# Reading a nanobody interface with a Euryhalocaulis Hpt domain

The starting design is a nanobody (VHH) modelled against an Hpt domain-containing protein from Euryhalocaulis, resting on the target's helices and C-terminal tail. Every structure and outcome here comes from computation, not from an assay.

Target: MDEDEARRSTEQAIALFRSRFIERCANDAEAVRAWRKGRLSDDQDIISRLHKLAGLAGTFGFPELGREAAGIEDALSDGDEVSDAAWDSFLTRVDDVVSGSEDPVQGNPGE

Starting nanobody: QVQLVESGGGLVRTGGSLRLSCAASGSNTSILLAKWYRQAPGLQREWIATIANNGAARYASSVEGRFTGSRENEETVYLYLNNLEPEDTAVYYCEVLIASDFSLYWGQGTQVTVSS

Backbone model:
Amino acid sequence: MDEDEARRSTEQAIALFRSRFIERCANDAEAVRAWRKGRLSDDQDIISRLHKLAGLAGTFGFPELGREAAGIEDALSDGDEVSDAAWDSFLTRVDDVVSGSEDPVQGNPGE
Amino acid sequence: QVQLVESGGGLVRTGGSLRLSCAASGSNTSILLAKWYRQAPGLQREWIATIANNGAARYASSVEGRFTGSRENEETVYLYLNNLEPEDTAVYYCEVLIASDFSLYWGQGTQVTVSS
């Protein structure tokens, strides 16, 4: 197999799963917004969503989103308040990822 | 409950070969994407390979041409380590994206030791 062809095929597969990740981000943002408004009461569900999002984001080319999710996850797990600014930054970044306004960072996903 | 087990490590001479296995067990444990990492004592974890569900693979330059990733089936991937050198000595880990819950899992690692 041609090494360039194998690289392109691998990148195409990752890109396919990226769209599923983006759908998850949209669903997570919806849950976070509902939870912040008091429409959902499951704090552990929100922490779990942030944890999983933080773990996946770098793999799909969104390391900044991952860092923001991890920071909020850590604060909530510690019982600390999360500022409106931190929430707004995170949710805006999710919206940018979902809309395609923030493009994925290219390269080896584990480095 | 997904459980991920790496196996196949061991002691081998320089120039030798090993086959590492990464197997997911539990209900509905299809692997969408697998990545292999290694970590030598005192060093940072190093990405070495990515294997997609279609069998396509990418490799770090440090192992390209010597290591080959493949899929056994939907729940198991292999990493073939050829022409091993002492510098390949490390604990090897796999990280997998599981289809059923779209979540990442890590195994416990398997030790590879290459003697001169």

Numbering is sequential along each chain and follows no antibody scheme. In the binder's CDR3, F102 lies against target F17, R20, F21, L56 and F60, while L104 meets target G55 and L56. In CDR1, K35 hydrogen-bonds to target T59 and the backbone of P109. CDR2 covers the area around target T10, and framework residues Y37 and W47 touch the tail.

Each variant mutates the running best, initially this design, and is compared with it.

## N54L and F102E

Is this pair predicted to be bad news for binding?

Result: Yes, predicted binding suffers. N54 in CDR2 only grazes target S9, whereas F102 occupies the largely nonpolar patch around target F17, F21, L56 and F60. The variant cannot be placed reliably. Burying a charged glutamate there is probably costly, though N54L may contribute.

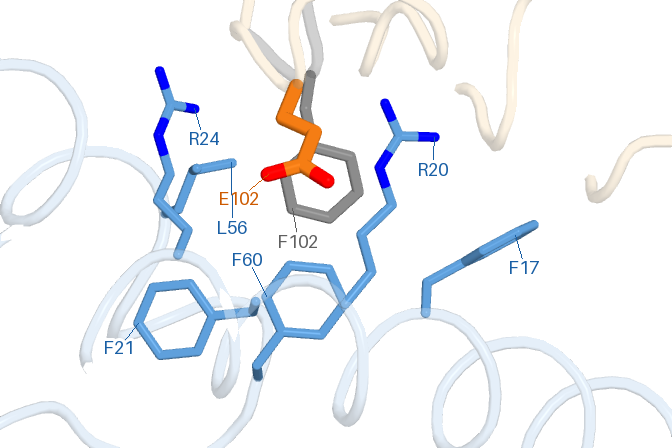
F102E laid onto the earlier pose beside target F17, F21, L56 and F60, with the old side chain gray, the new one orange and target residues blue. Each close-up shows one of several predicted models, with close polar atoms joined by dashes; a bond that most other predictions lack is treated as absent in the text.

## T50D and F102L

Would these mutations hurt the binder's modelled grip?

Result: Yes, they are expected to weaken it. T50 in CDR2 lightly brushes target T10 and P109, and no dependable structure shows the new contacts. Leucine may fill F102's space poorly, or aspartate may be unwelcome at the interface; the effects cannot be separated.

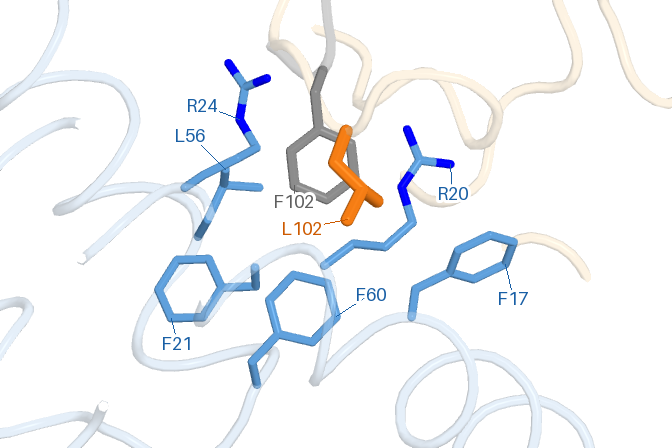
F102L with target F17, F21, L56 and F60.

## L104F

With L104F, is predicted binding tightened or loosened?

Result: Tightened, by the look of it. Leucine touches target G55 and L56, while phenylalanine lies against L56 and T59. The broader ring probably covers this helix surface better. L104F joins the running best.

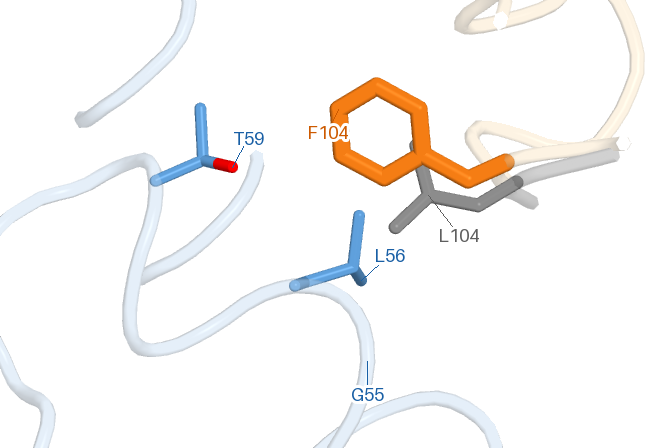
L104F with target G55, L56 and T59.

## F102W

True or false: F102W is predicted to favor binding.

Result: False; it is predicted to disfavor binding strongly. Phenylalanine's fit among target F17, R20, F21, L56 and F60 gives way to an uncertain placement of the binder. Tryptophan is also aromatic, so its greater bulk or different shape is the likely problem.

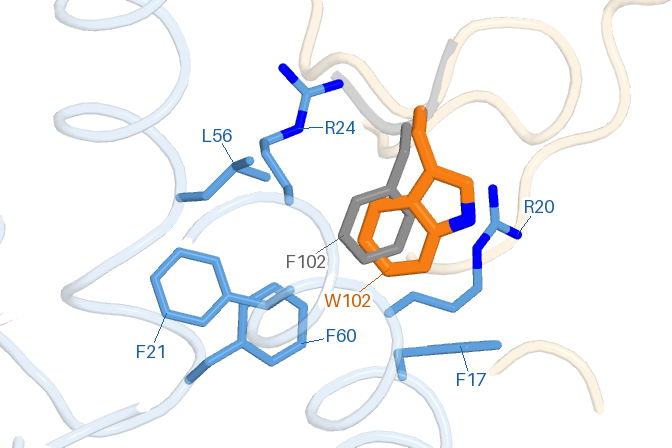
F102W laid onto the earlier pose, with target F17, F21, L56 and F60.

## L97Y and A99I

Do these mutations reduce the computed affinity?

Result: Yes, they reduce it sharply. In CDR3, L97 skims target L56 and F60, and A99's backbone hydrogen-bonds to target R20. Both replacements are bulkier and might crowd the loop, but no trustworthy pose emerges and neither can be singled out.

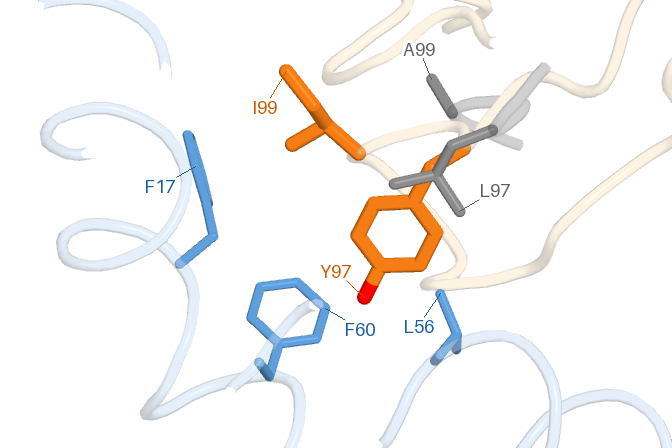
L97Y and A99I with target F17, L56 and F60.

## K35H

Is K35H predicted to be bad news for binding?

Result: No, good news: predicted binding rises. Histidine keeps lysine's hydrogen bond to target T59 and adds contact with target P109, while binder W47 trades target G110 for N108. A compact, mostly neutral ring may suit this spot better than a flexible, charged chain. K35H is carried forward.

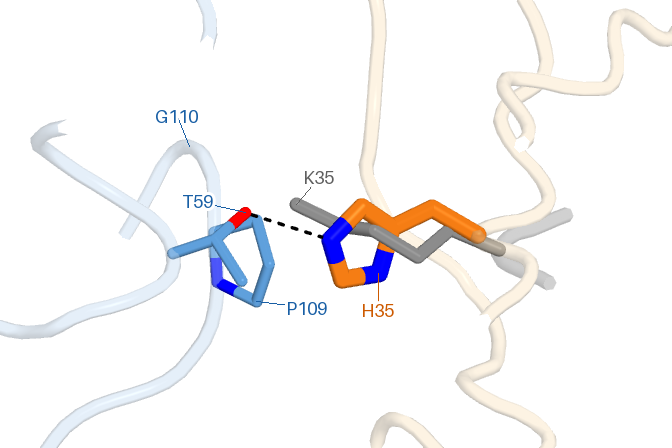
K35H with target T59, P109 and G110.

## A52V

Would A52V hurt the binder's modelled grip?

Result: No, it is expected to improve it. This CDR2 position shifts its contact from target T10 to A13, and valine's extra methyl groups plausibly fill a small gap. The gain comes even though binder N53 leaves target F17 and binder R58 loses a salt bridge to target E11. A52V is kept.

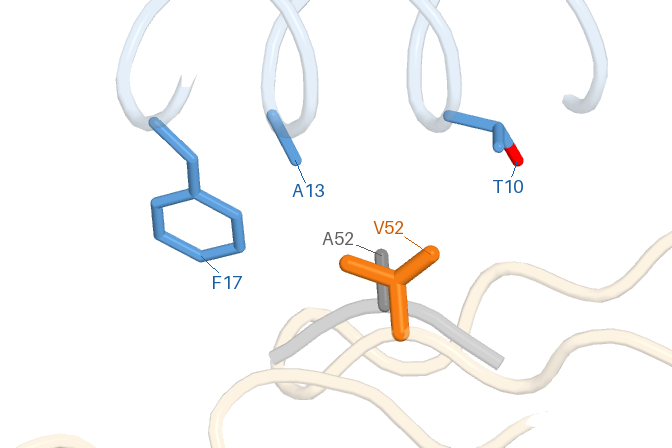
A52V with target T10, A13 and F17.

## F104L

With F104L, is predicted binding tightened or loosened?

Result: Loosened, it appears. The ring now spans target G55, L56 and T59, and returning to leucine gives up T59. Binder Y37 also loses target P109, while binder A57 gains a backbone hydrogen bond to target T10. The reversal supports the value of the ring's reach, and F104 stays.

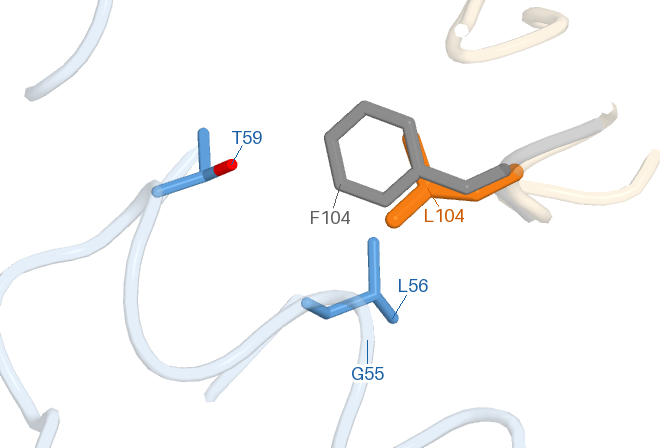
F104L with target G55, L56 and T59.

## R58A and A99E

True or false: this pair is predicted to favor binding.

Result: True. In CDR2, alanine keeps R58's contact with target T10 but drops its hydrogen bonds to target N108 and the G107 backbone. E99 preserves the backbone hydrogen bond to target R20. Binder H35 and Y37 gain contact with target G110, Y37 also bonding to its backbone, while Y37 leaves target P109 and binder A56 leaves target S9.

Removing arginine may let the tail settle, and glutamate may complement R20's positive charge, although no salt bridge appears. Neither mutation can take the credit alone. Both enter the running best.

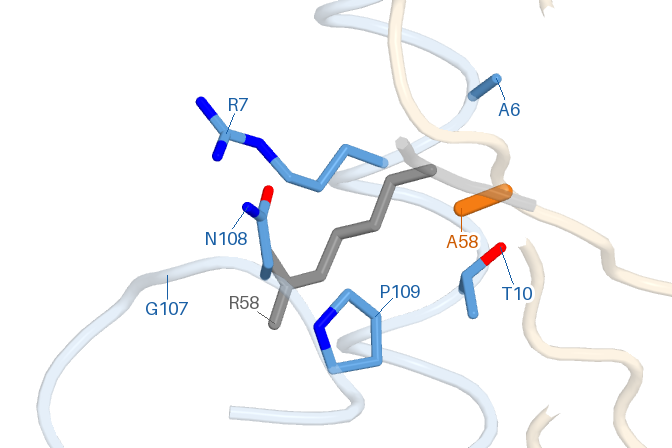
R58A with target T10, G107, N108 and P109.

## A56S

Does A56S reduce the computed affinity?

Result: No, it leaves it about as is. Alanine and serine both rest on target T10, so the hydroxyl seems to add little at this CDR2 position. A56 stays.

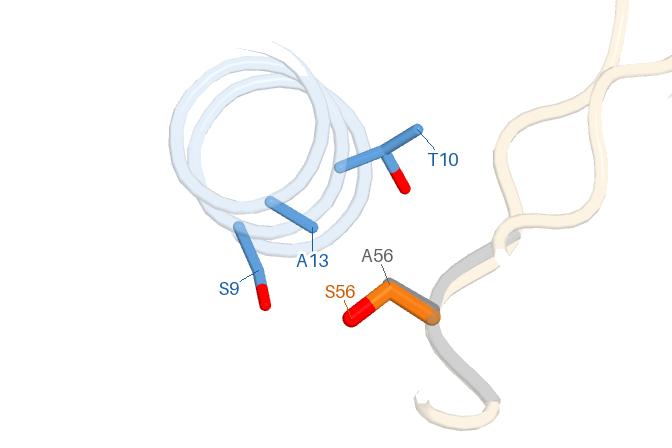
A56S with target S9, T10 and A13.

## L33F and F102L

Is this pair predicted to be bad news for binding?

Result: Yes, predicted binding suffers badly. L33 in CDR1 sits at the edge of target I14, F17 and T59, next to the patch F102 occupies. The variant's placement is unresolved. F102L has now appeared in two weaker variants, which casts suspicion on it, but a ring at 33 could also cause crowding.

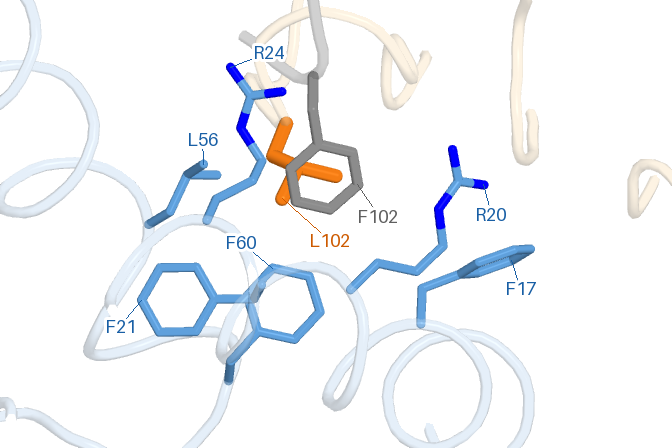
F102L with target F17, F21, L56 and F60.

## L33M and A56S

Would these mutations hurt the binder's modelled grip?

Result: No, it should hold roughly steady. Methionine sits more closely against target I14, F17 and T59 and reaches F60, while S56 adds a hydrogen bond to target S9. Elsewhere, binder Y59 forms a backbone hydrogen bond to target R7, binder S103 meets target K52, and binder F104 loses target G55. The added contacts bring no clear benefit, and neither mutation is kept.

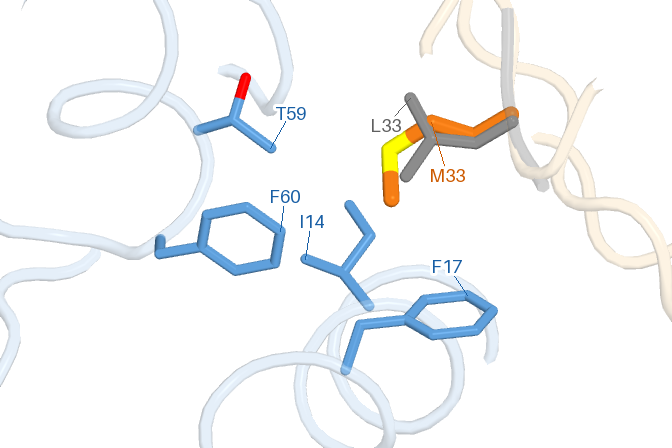
L33M with target I14, F17, T59 and F60.

## L33M

With L33M alone, is predicted binding tightened or loosened?

Result: Seemingly neither. Methionine again turns leucine's glancing contacts into closer packing on target I14, F17, T59 and F60. Perhaps ordering its flexible chain offsets the gain, but the contacts alone do not explain the tie. L33 stays.

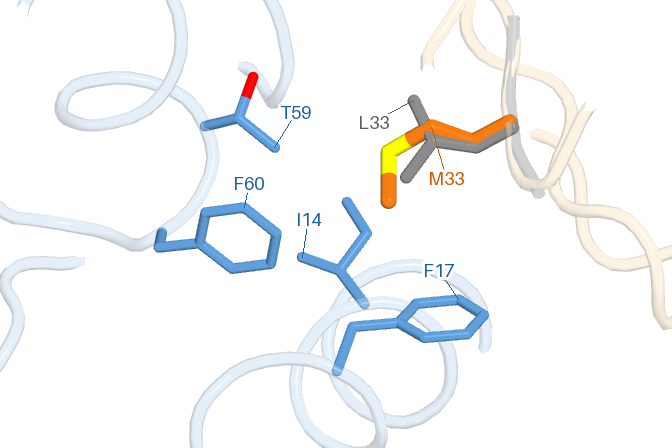
L33M with target I14, F17, T59 and F60.

## L33T

True or false: L33T is predicted to favor binding.

Result: False; it is predicted to weaken binding greatly. Leucine's contact with target I14, F17 and T59 is light, yet threonine leaves the model without a convincing arrangement. Since methionine is tolerated, the position probably needs a longer nonpolar side chain, whether to shield the target surface or to support the binder's loops.

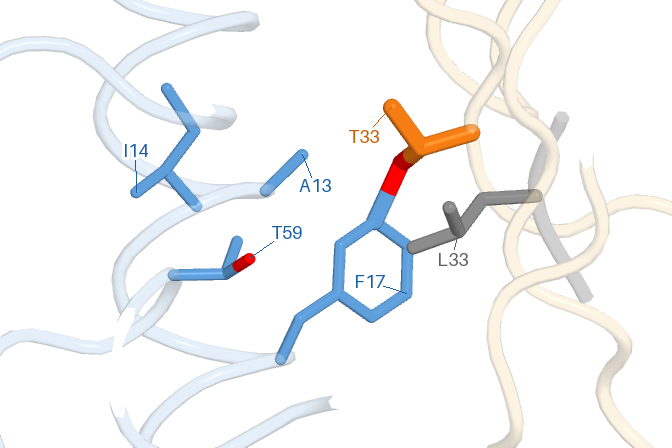
L33T with target A13, I14, F17 and T59.

## S103A

Does S103A reduce the computed affinity?

Result: No, it barely changes. Serine in CDR3 brushes target R24 and K52, while alanine rests against K52. The hydroxyl appears dispensable, but removing it offers no advantage, so S103 stays.

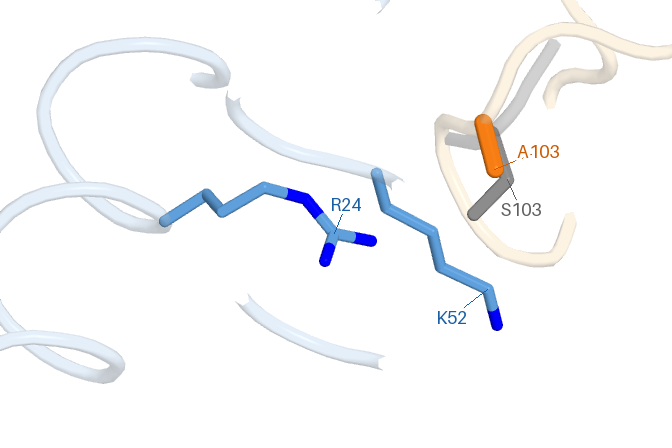
S103A with target R24 and K52.

## D101E and F104W

Is this pair predicted to be bad news for binding?

Result: Yes, predicted binding falls steeply. In CDR3, D101 makes a backbone hydrogen bond to target R24, and F104 covers target G55, L56 and T59. The variant yields no reliable complex. Tryptophan may overfill the site, or the longer glutamate may disturb the loop; either could be responsible.

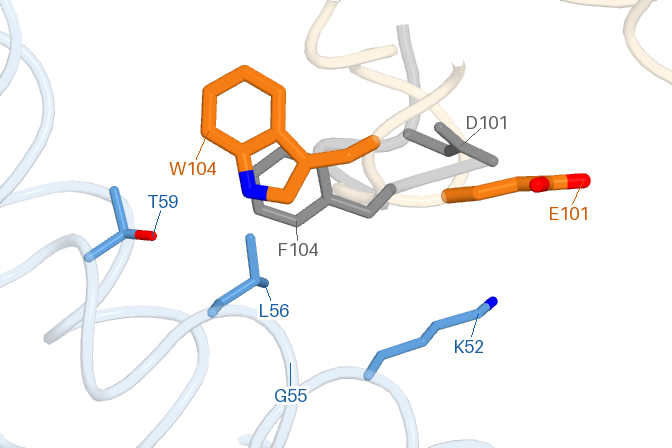
F104W and D101E, shown with target K52, G55, L56 and T59.

## The overall best design

The best design carries K35H, A52V, R58A, A99E and L104F. It is predicted to bind far better than the start, and its interface is modelled with confidence.

Final nanobody: QVQLVESGGGLVRTGGSLRLSCAASGSNTSILLAHWYRQAPGLQREWIATIVNNGAAAYASSVEGRFTGSRENEETVYLYLNNLEPEDTAVYYCEVLIESDFSFYWGQGTQVTVSS

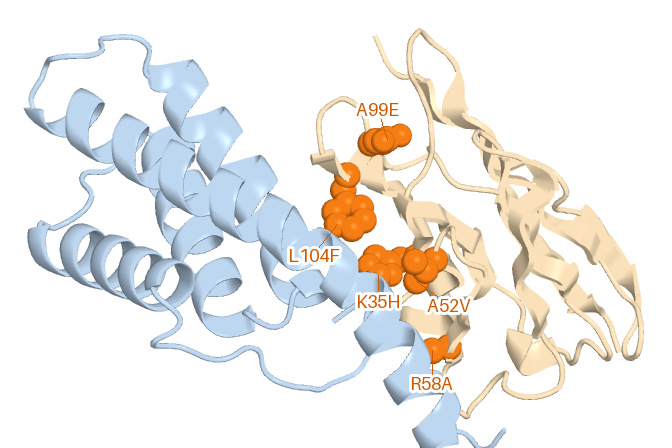
The final complex, with the target pale blue, the binder pale orange and side chains that differ from the start as orange spheres.

## What this target wants from a binder

The predictions favor phenylalanine at binder 102, against target F17, F21, L56 and F60, and another at 104, across target G55, L56 and T59. Beside them, binder 33 suits leucine or methionine. Backbone hydrogen bonds from binder 99 and 101 to target R20 and R24 help position CDR3.

Toward the tail, the predictions favor histidine at binder 35, bonding to target T59 and joining binder Y37 and W47 around target N108 to G110. CDR2 does well with compact side chains, including valine at 52 against target A13. Alanine at 58 is favored together with glutamate at 99, while binder 56 and 103 accept alanine or serine.

The predictions argue most clearly against tryptophan at binder 102 and threonine at 33. Glutamate or leucine at 102, and added bulk at 33, 97 or 104 in the form of phenylalanine, tyrosine or tryptophan respectively, also warrant caution, though each appears only alongside another mutation.